The target was an HTH araC/xylS-type domain-containing protein from Nylescharonvirus.

Target sequence: MARHPEYDHDFILNVSIQNISKGKSGLEFYKDAGFYSYRSFQQYLRRKGTSLRKIKKSLKGENNGVNRK

Starting antibody Fv, with heavy (HC) and light (LC) chains each numbered sequentially: VH: QVQLQESGPGLVKPSETLSLTCTVSGGSITNLIYAWTWIRQSPGKGLEWIGHIYYSGSTNYNPSLKSRLTISIDTSKTQFSLKLSSVTAADTAIYYCVRGVAYLYFDIWGQGTMVTVSS VL: DIQMTQSPSSLSASVGDRVTITCQASQDVRDNLNWYQQKPGKAPKLLIYDANKLQTGVPSRFSGSGSGTDFTFTISSLQPEDIATYFCQHGYRSPPAFGGGTKVEIK

Computed backbone of the complex, before any changes:
Amino acid sequence: MARHPEYDHDFILNVSIQNISKGKSGLEFYKDAGFYSYRSFQQYLRRKGTSLRKIKKSLKGENNGVNRK
Amino acid sequence: QVQLQESGPGLVKPSETLSLTCTVSGGSITNLIYAWTWIRQSPGKGLEWIGHIYYSGSTNYNPSLKSRLTISIDTSKTQFSLKLSSVTAADTAIYYCVRGVAYLYFDIWGQGTMVTVSS
Amino acid sequence: DIQMTQSPSSLSASVGDRVTITCQASQDVRDNLNWYQQKPGKAPKLLIYDANKLQTGVPSRFSGSGSGTDFTFTISSLQPEDIATYFCQHGYRSPPAFGGGTKVEIK
């Protein structure tokens, strides 16, 4: 079992955005997103057509409010 | 400057379908973290999250409304829409279209449109 | 679902007063707690996100604190333009939910 079955994609995205916004790496929060291993977390995101890098890039977009200086 | 504007009929008969459109201007709707959201406000229930749609077409709905609810996105028109079927007086509210960062927080709101379900 | 209990439901204060509003979540929401201002006839406006971070353009007299289940919103010196209803909202799990609001009036 690669992840907690109660955590849907919307929750996993929510947790990822929250932690990336605080400067945390996927290694620091993959368990909070409901994954047993960091690798299974990365594979899940890949199957959904995204990645932690893409999410971080989206947070740096013009209207995201991620640009901290 | 991203702006959101609601449009649609302000009066809907009981048992019919409430249908609203939100037009997004002044920015792109393609960012994967933005959830294009409907929120309503009534004296009885206050502010209530209805649901949202991402650019990808992925949706999430409030369980209380899910059986009657469809949210859609038309990327060529930069619009997203709400359909709520079988309405009753309990659905009378001000409806806001809203940009969310997922469902974490809601940073851009339309002006709101009043929808009255008249018995 | 997670309920938000906000208190007081209304308050009246003088210009210059320190105003404090509290919000309690029925379950731990970490710091996924936000505050909104709604002036009469207008849409809500985000003031504070992630418990204590000011949104761009929001005056520094507004602040938030707390984590877990207990949160506080403060106006350090109430101004006439702060007449509004203030709402808390958690974004921890679906569905996100709002508090019942606190109407702030000038005495």

All structures and changes in binding came from prediction, not experiment.

The first candidate combined HC Y54N and Y105W. In CDR-H2, HC Tyr54 had hydrogen-bonded to target Asp10 and rested against target Leu13, while HC Tyr105 had no stable contact. Predicted binding was greatly reduced. HC Asn54 only grazed target His9, and HC Trp105 only grazed target Ile17. Losing the ring at HC 54 probably mattered, though neither substitution was tested alone.

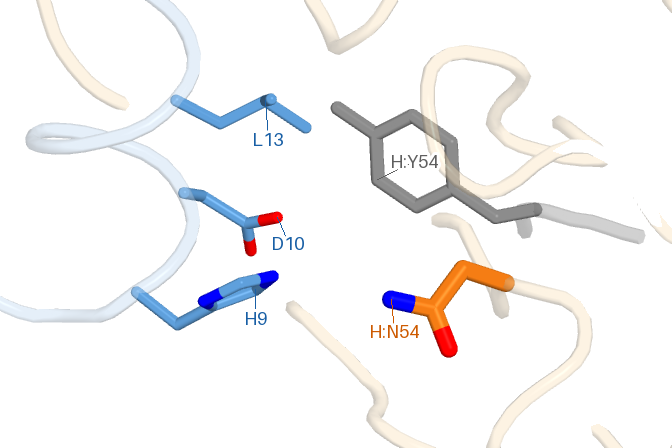
HC Y54N (old side chain gray, new orange) is shown with target His9, Asp10 and Leu13 (blue). Only one of the repeated predictions is pictured each time, with dashes for its possible hydrogen bonds; only those that persist from model to model count as bonds in the text.

HC L32A shortened a CDR-H1 leucine that lay against target Lys54. It was predicted to weaken binding. The pose shifted, HC Ala32 met target Thr50, and HC Asn31 lost its hold on target Ser58. In this template, the leucine may have helped position the loop.

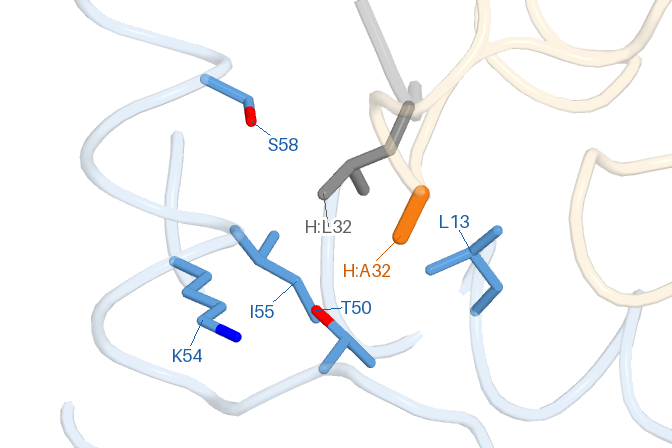
HC L32A is shown with target Thr50, Lys54 and Ser58.

HC I33S replaced an isoleucine nestled among target Ile17, Ser58 and Leu59. The candidate was inferior by the score. The serine hydrogen-bonded to target Ser58, which apparently did not repay the lost hydrophobic packing across two helices.

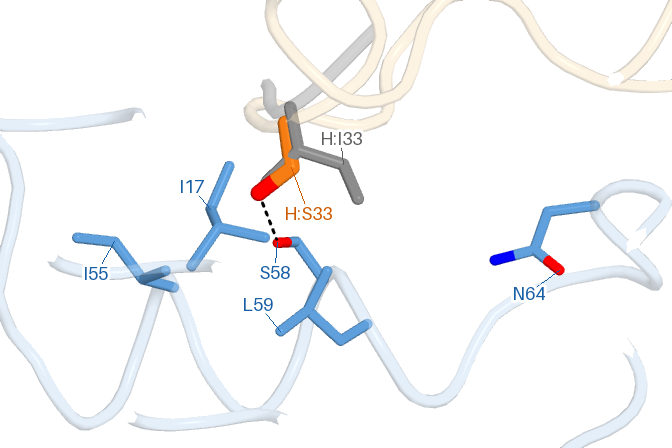
HC I33S is shown with target Ile17, Ser58 and Leu59.

In CDR-H3, HC V101D changed a valine that touched target Ile17. Predicted binding was sharply reduced. The antibody could not be placed reliably, perhaps because burying a carboxylate against a hydrophobic side chain is costly.

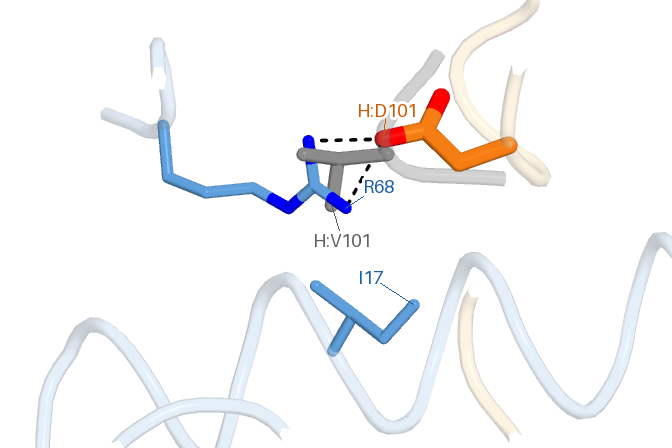
HC V101D is shown with target Ile17 and Arg68.

HC Y54F came with LC R93I. The tyrosine had contacted target Asp10 and Leu13, while the CDR-L3 arginine had hydrogen-bonded to target Tyr7 and leaned on target Phe11. Predicted binding improved, and this became the template. HC Phe54 stayed on target Leu13, and LC Tyr92 settled against target Phe11, which LC Ile93 only brushed. The hydrogen bonds of both old side chains seemed dispensable, but the gain could not be assigned to either substitution.

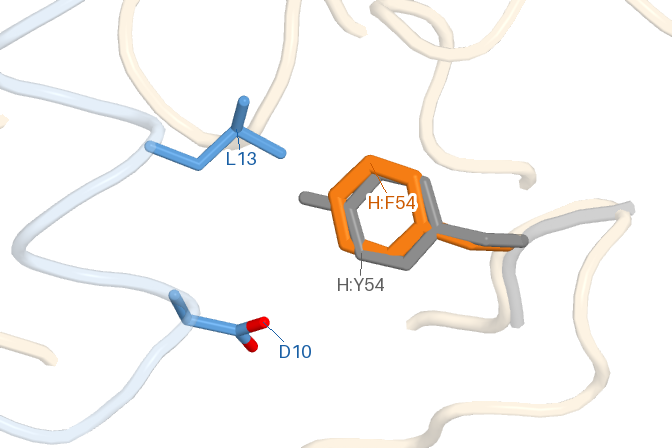
HC Y54F is shown with target Asp10 and Leu13.

HC N60E altered a CDR-H2 asparagine that hydrogen-bonded to target Asp10. The result was far inferior by the score. No dependable pose emerged, and repulsion between the glutamate and target Asp8 and Asp10 was a likely cause.

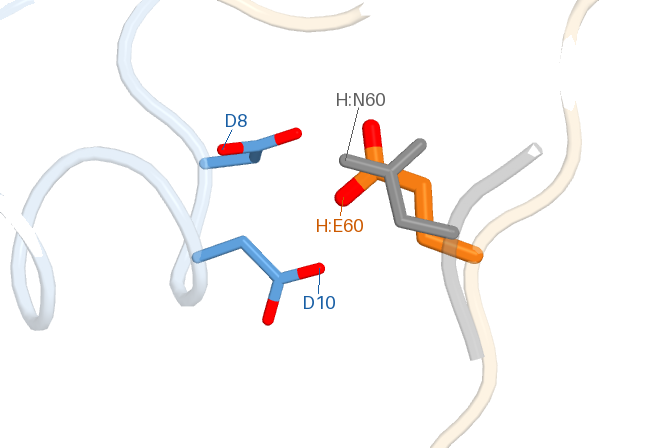
HC N60E is shown with target Asp8 and Asp10.

LC I93F exchanged the isoleucine that scarcely reached target Phe11. The substitution was predicted to strengthen binding and was kept. The phenylalanine lay against target Glu6, Tyr7 and Phe11, suggesting that its broad ring covered a partly aromatic patch beyond the isoleucine's reach.

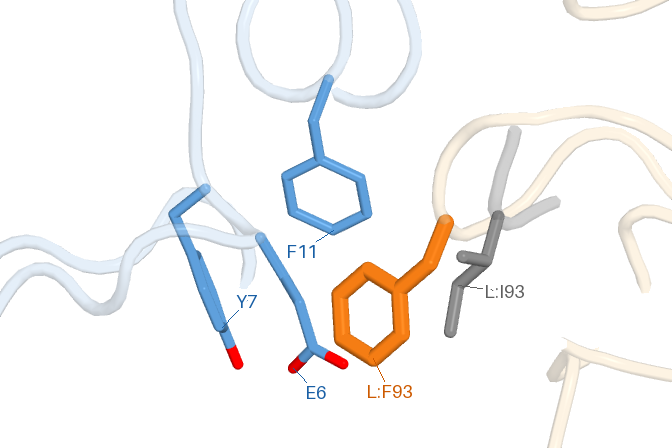
LC I93F is shown with target Glu6, Tyr7 and Phe11.

HC H52G was paired with HC Y103L. The histidine had hydrogen-bonded to target Asp10, and the tyrosine had covered target Asp10, Phe11 and Asn14. Predicted binding was much reduced. HC Gly52 made no lasting contact, while HC Leu103 still touched target Asp10 and kept the backbone hydrogen bond to target Asn14. The missing histidine bond was a plausible cause, though it was not isolated.

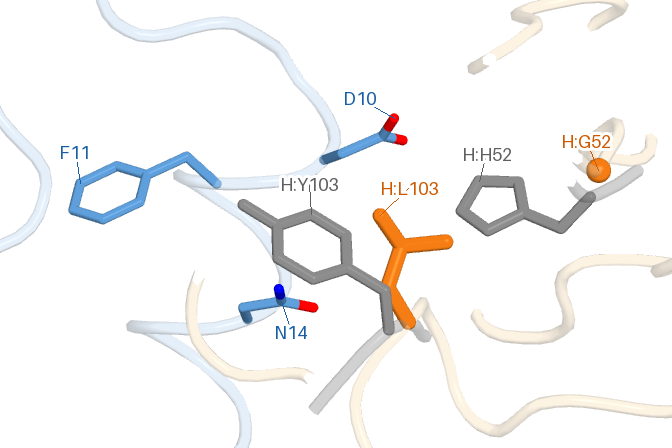
HC Y103L and H52G are shown with target Asp10, Phe11 and Asn14.

The next candidate carried HC I33Y, HC Y105T and LC F93M. HC Ile33 had touched target Ile17 and Leu59, HC Tyr105 had no regular partner, and LC Phe93 had covered target Glu6, Tyr7 and Phe11. Together they were predicted to weaken binding greatly. The pose was too uncertain to interpret, although tyrosine may have been too bulky for the isoleucine's site.

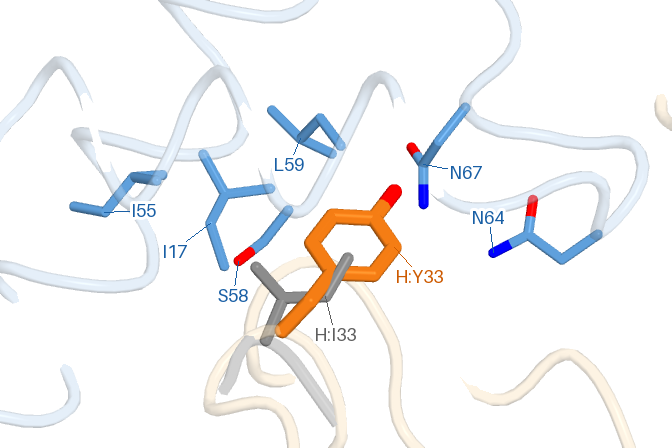
HC I33Y, overlaid on the template's pose, is shown with target Ile17, Ile55 and Leu59.

HC L32A and Y103L returned alongside HC S56Y. HC Leu32 had contacted target Lys54, Ile55 and Ser58, HC Tyr103 had covered target Asp10, Phe11 and Asn14, and HC Ser56 had no consistent contact. Superior by the score, this candidate became the template. HC Tyr56 hydrogen-bonded to target His9 and lay across target His9, Gly49 and Thr50. HC Ala32 touched target Lys54 and Ile55 and bonded through its backbone to target Ser58, while HC Leu103 retained target Asp10 and Asn14. The new tyrosine contacts may have outweighed losses such as the salt bridge from LC Asp31 to target Lys22, but the gain belonged to the combination.

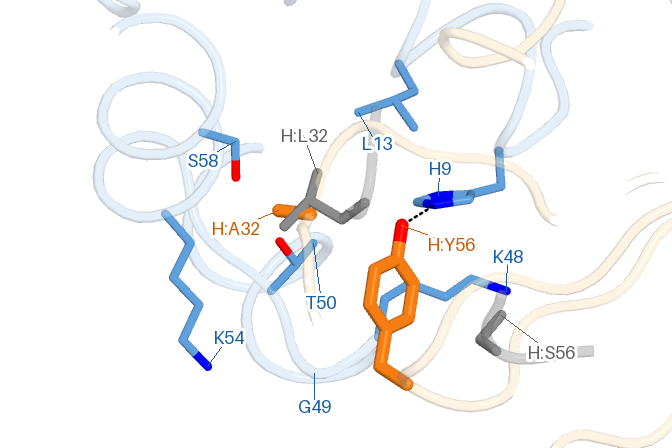
HC L32A and S56Y are shown with target His9, Gly49, Thr50, Lys54 and Ser58.

HC Y34D, HC N60L and LC T56K followed. HC Tyr34 had hydrogen-bonded to target Glu62, and HC Asn60 to target Asp8 and Asp10, while LC Thr56 had no persistent contact. Predicted binding was greatly reduced. HC Asp34 formed a salt bridge with target Arg68, HC Leu60 merely rested on target Asp10, and LC Lys56 found no partner. The lost hydrogen bonds to three acidic residues probably outweighed the new bridge.

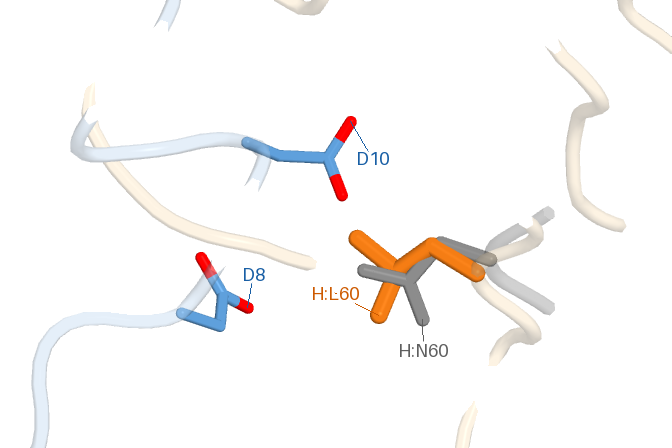
HC N60L is shown with target Asp8 and Asp10.

HC A32F enlarged the alanine that contacted target Lys54, Ile55 and Ser58. Predicted binding was reduced. The ring reached target His9, Leu13, Lys48, Thr50 and Ile55, but HC Tyr56 lost target Gly49 and Thr50. The two rings may have competed for the same surface.

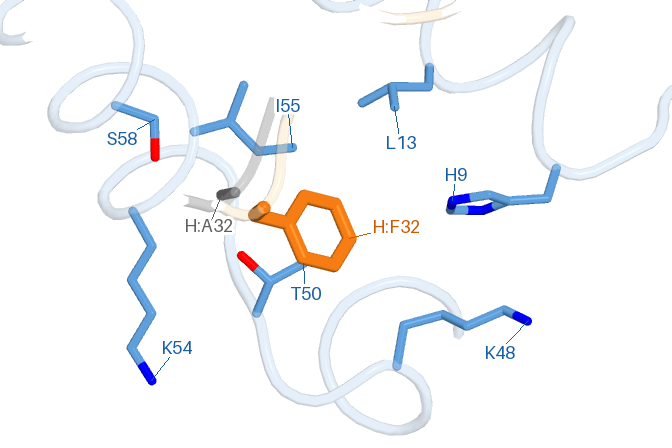
HC A32F is shown with target His9, Leu13, Lys48, Thr50 and Ile55.

Another candidate joined HC Y34W, S58L and L103N. HC Tyr34 had hydrogen-bonded to target Glu62, HC Ser58 had skimmed target His9 and Lys48, and HC Leu103 had contacted target Asp10 and Asn14. By the score, it was far inferior. HC Leu58 sat against target His9 and Lys48, and HC Asn103 added a hydrogen bond to target Asp10. However, HC Trp34 touched target Glu62 without bonding, and HC Tyr56 lost its packing against target His9. Either loss could have contributed.

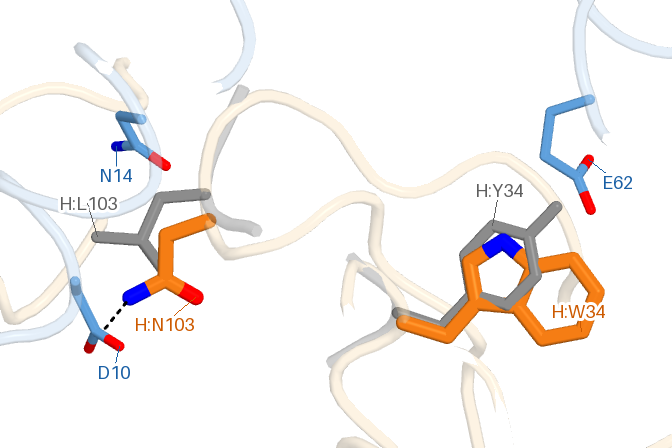
HC L103N and Y34W are shown with target Asp10, Asn14 and Glu62.

HC Y56K replaced the tyrosine spanning target His9, Gly49 and Thr50. This was predicted to weaken binding severely. The lysine only hydrogen-bonded to the backbone of target Gly49, and HC Ala32 lost its contacts too. The ring therefore seemed to support CDR-H1 as well as fill its own site.

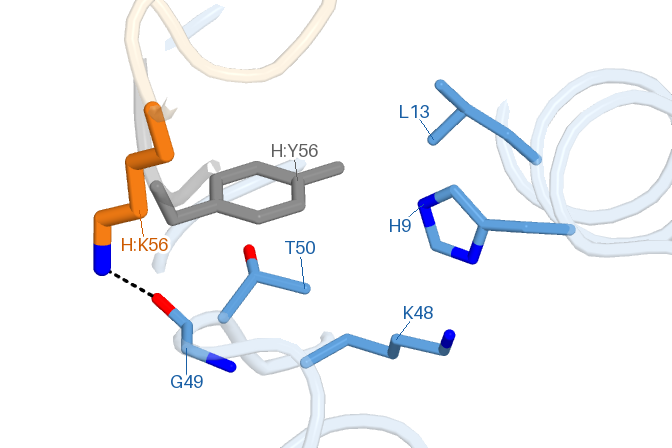
HC Y56K is shown with target His9, Gly49 and Thr50.

HC V101M was combined with LC G91Q. The valine had rested on target Ile17, and the glycine's backbone had hydrogen-bonded to target Asn14. Predicted binding was much reduced. The methionine met target Glu62 instead, and the glutamine hardly reached target Asn14. Either site may have lacked room for a longer side chain.

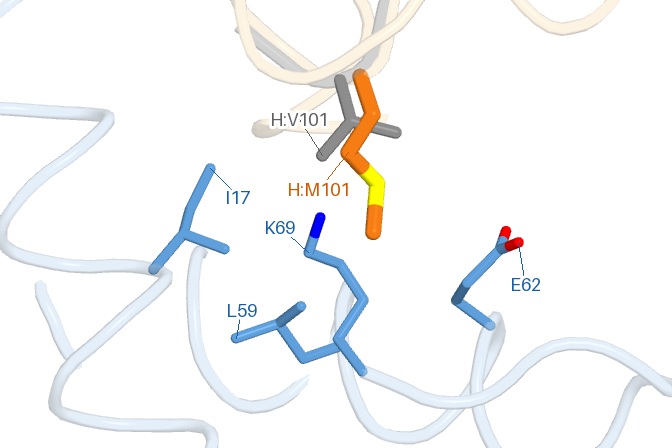
HC V101M is shown with target Ile17 and Glu62.

HC I33V, A35V and Y56S were tried together. HC Ile33 had contacted target Ile17, Ile55, Ser58 and Leu59, HC Ala35 had no stable partner, and HC Tyr56 had spanned target His9, Gly49 and Thr50. The candidate was far inferior by the score. HC Val33 kept the same partners, while HC Val35 and Ser56 held none. As with HC Y56K, removing the ring was the likeliest cause.

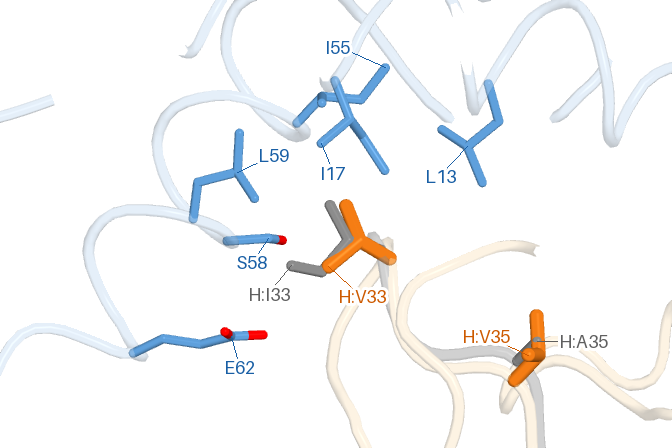
HC I33V and A35V are shown with target Ile17, Ile55, Ser58 and Leu59.

The best design carried HC L32A, Y54F, S56Y and Y103L with LC R93F, and its predicted binding was greatly improved over the start, with a confidently modelled interface.

Final sequence: VH: QVQLQESGPGLVKPSETLSLTCTVSGGSITNAIYAWTWIRQSPGKGLEWIGHIFYYGSTNYNPSLKSRLTISIDTSKTQFSLKLSSVTAADTAIYYCVRGVALLYFDIWGQGTMVTVSS VL: DIQMTQSPSSLSASVGDRVTITCQASQDVRDNLNWYQQKPGKAPKLLIYDANKLQTGVPSRFSGSGSGTDFTFTISSLQPEDIATYFCQHGYFSPPAFGGGTKVEIK

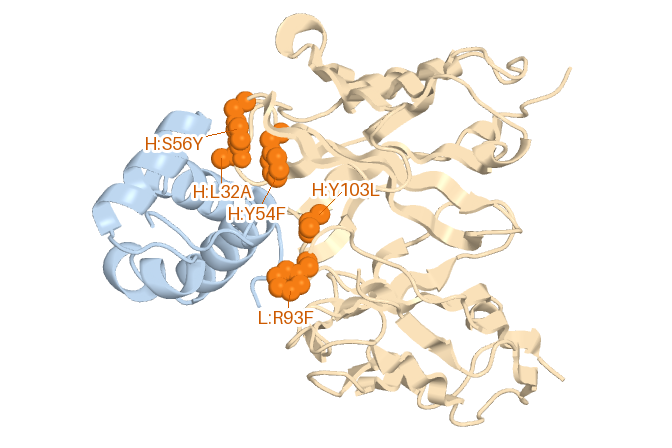
The final complex is shown with the target pale blue, the binder pale orange and the substituted side chains as orange spheres.

Overall, the predictions favored aromatic rings at three sites: tyrosine at HC 56 across target His9, Gly49 and Thr50, phenylalanine at LC 93 on target Phe11 and, less certainly, phenylalanine at HC 54 on target Leu13. Around target Ile17, they preferred the branched hydrophobic HC Ile33 and Val101. They also favored keeping hydrogen-bond donors for the target's acids (HC His52 and Asn60 for target Asp10, HC Tyr34 for target Glu62) and the backbone bonds from HC 103 and LC Gly91 to target Asn14, though this evidence came mostly from combined substitutions. They disfavored acidic residues at HC 60 and 101, serine at HC 33, loss of the ring at HC 56, and a bulky ring at HC 32 beside it. Alanine at HC 32 was favored only as part of a combination.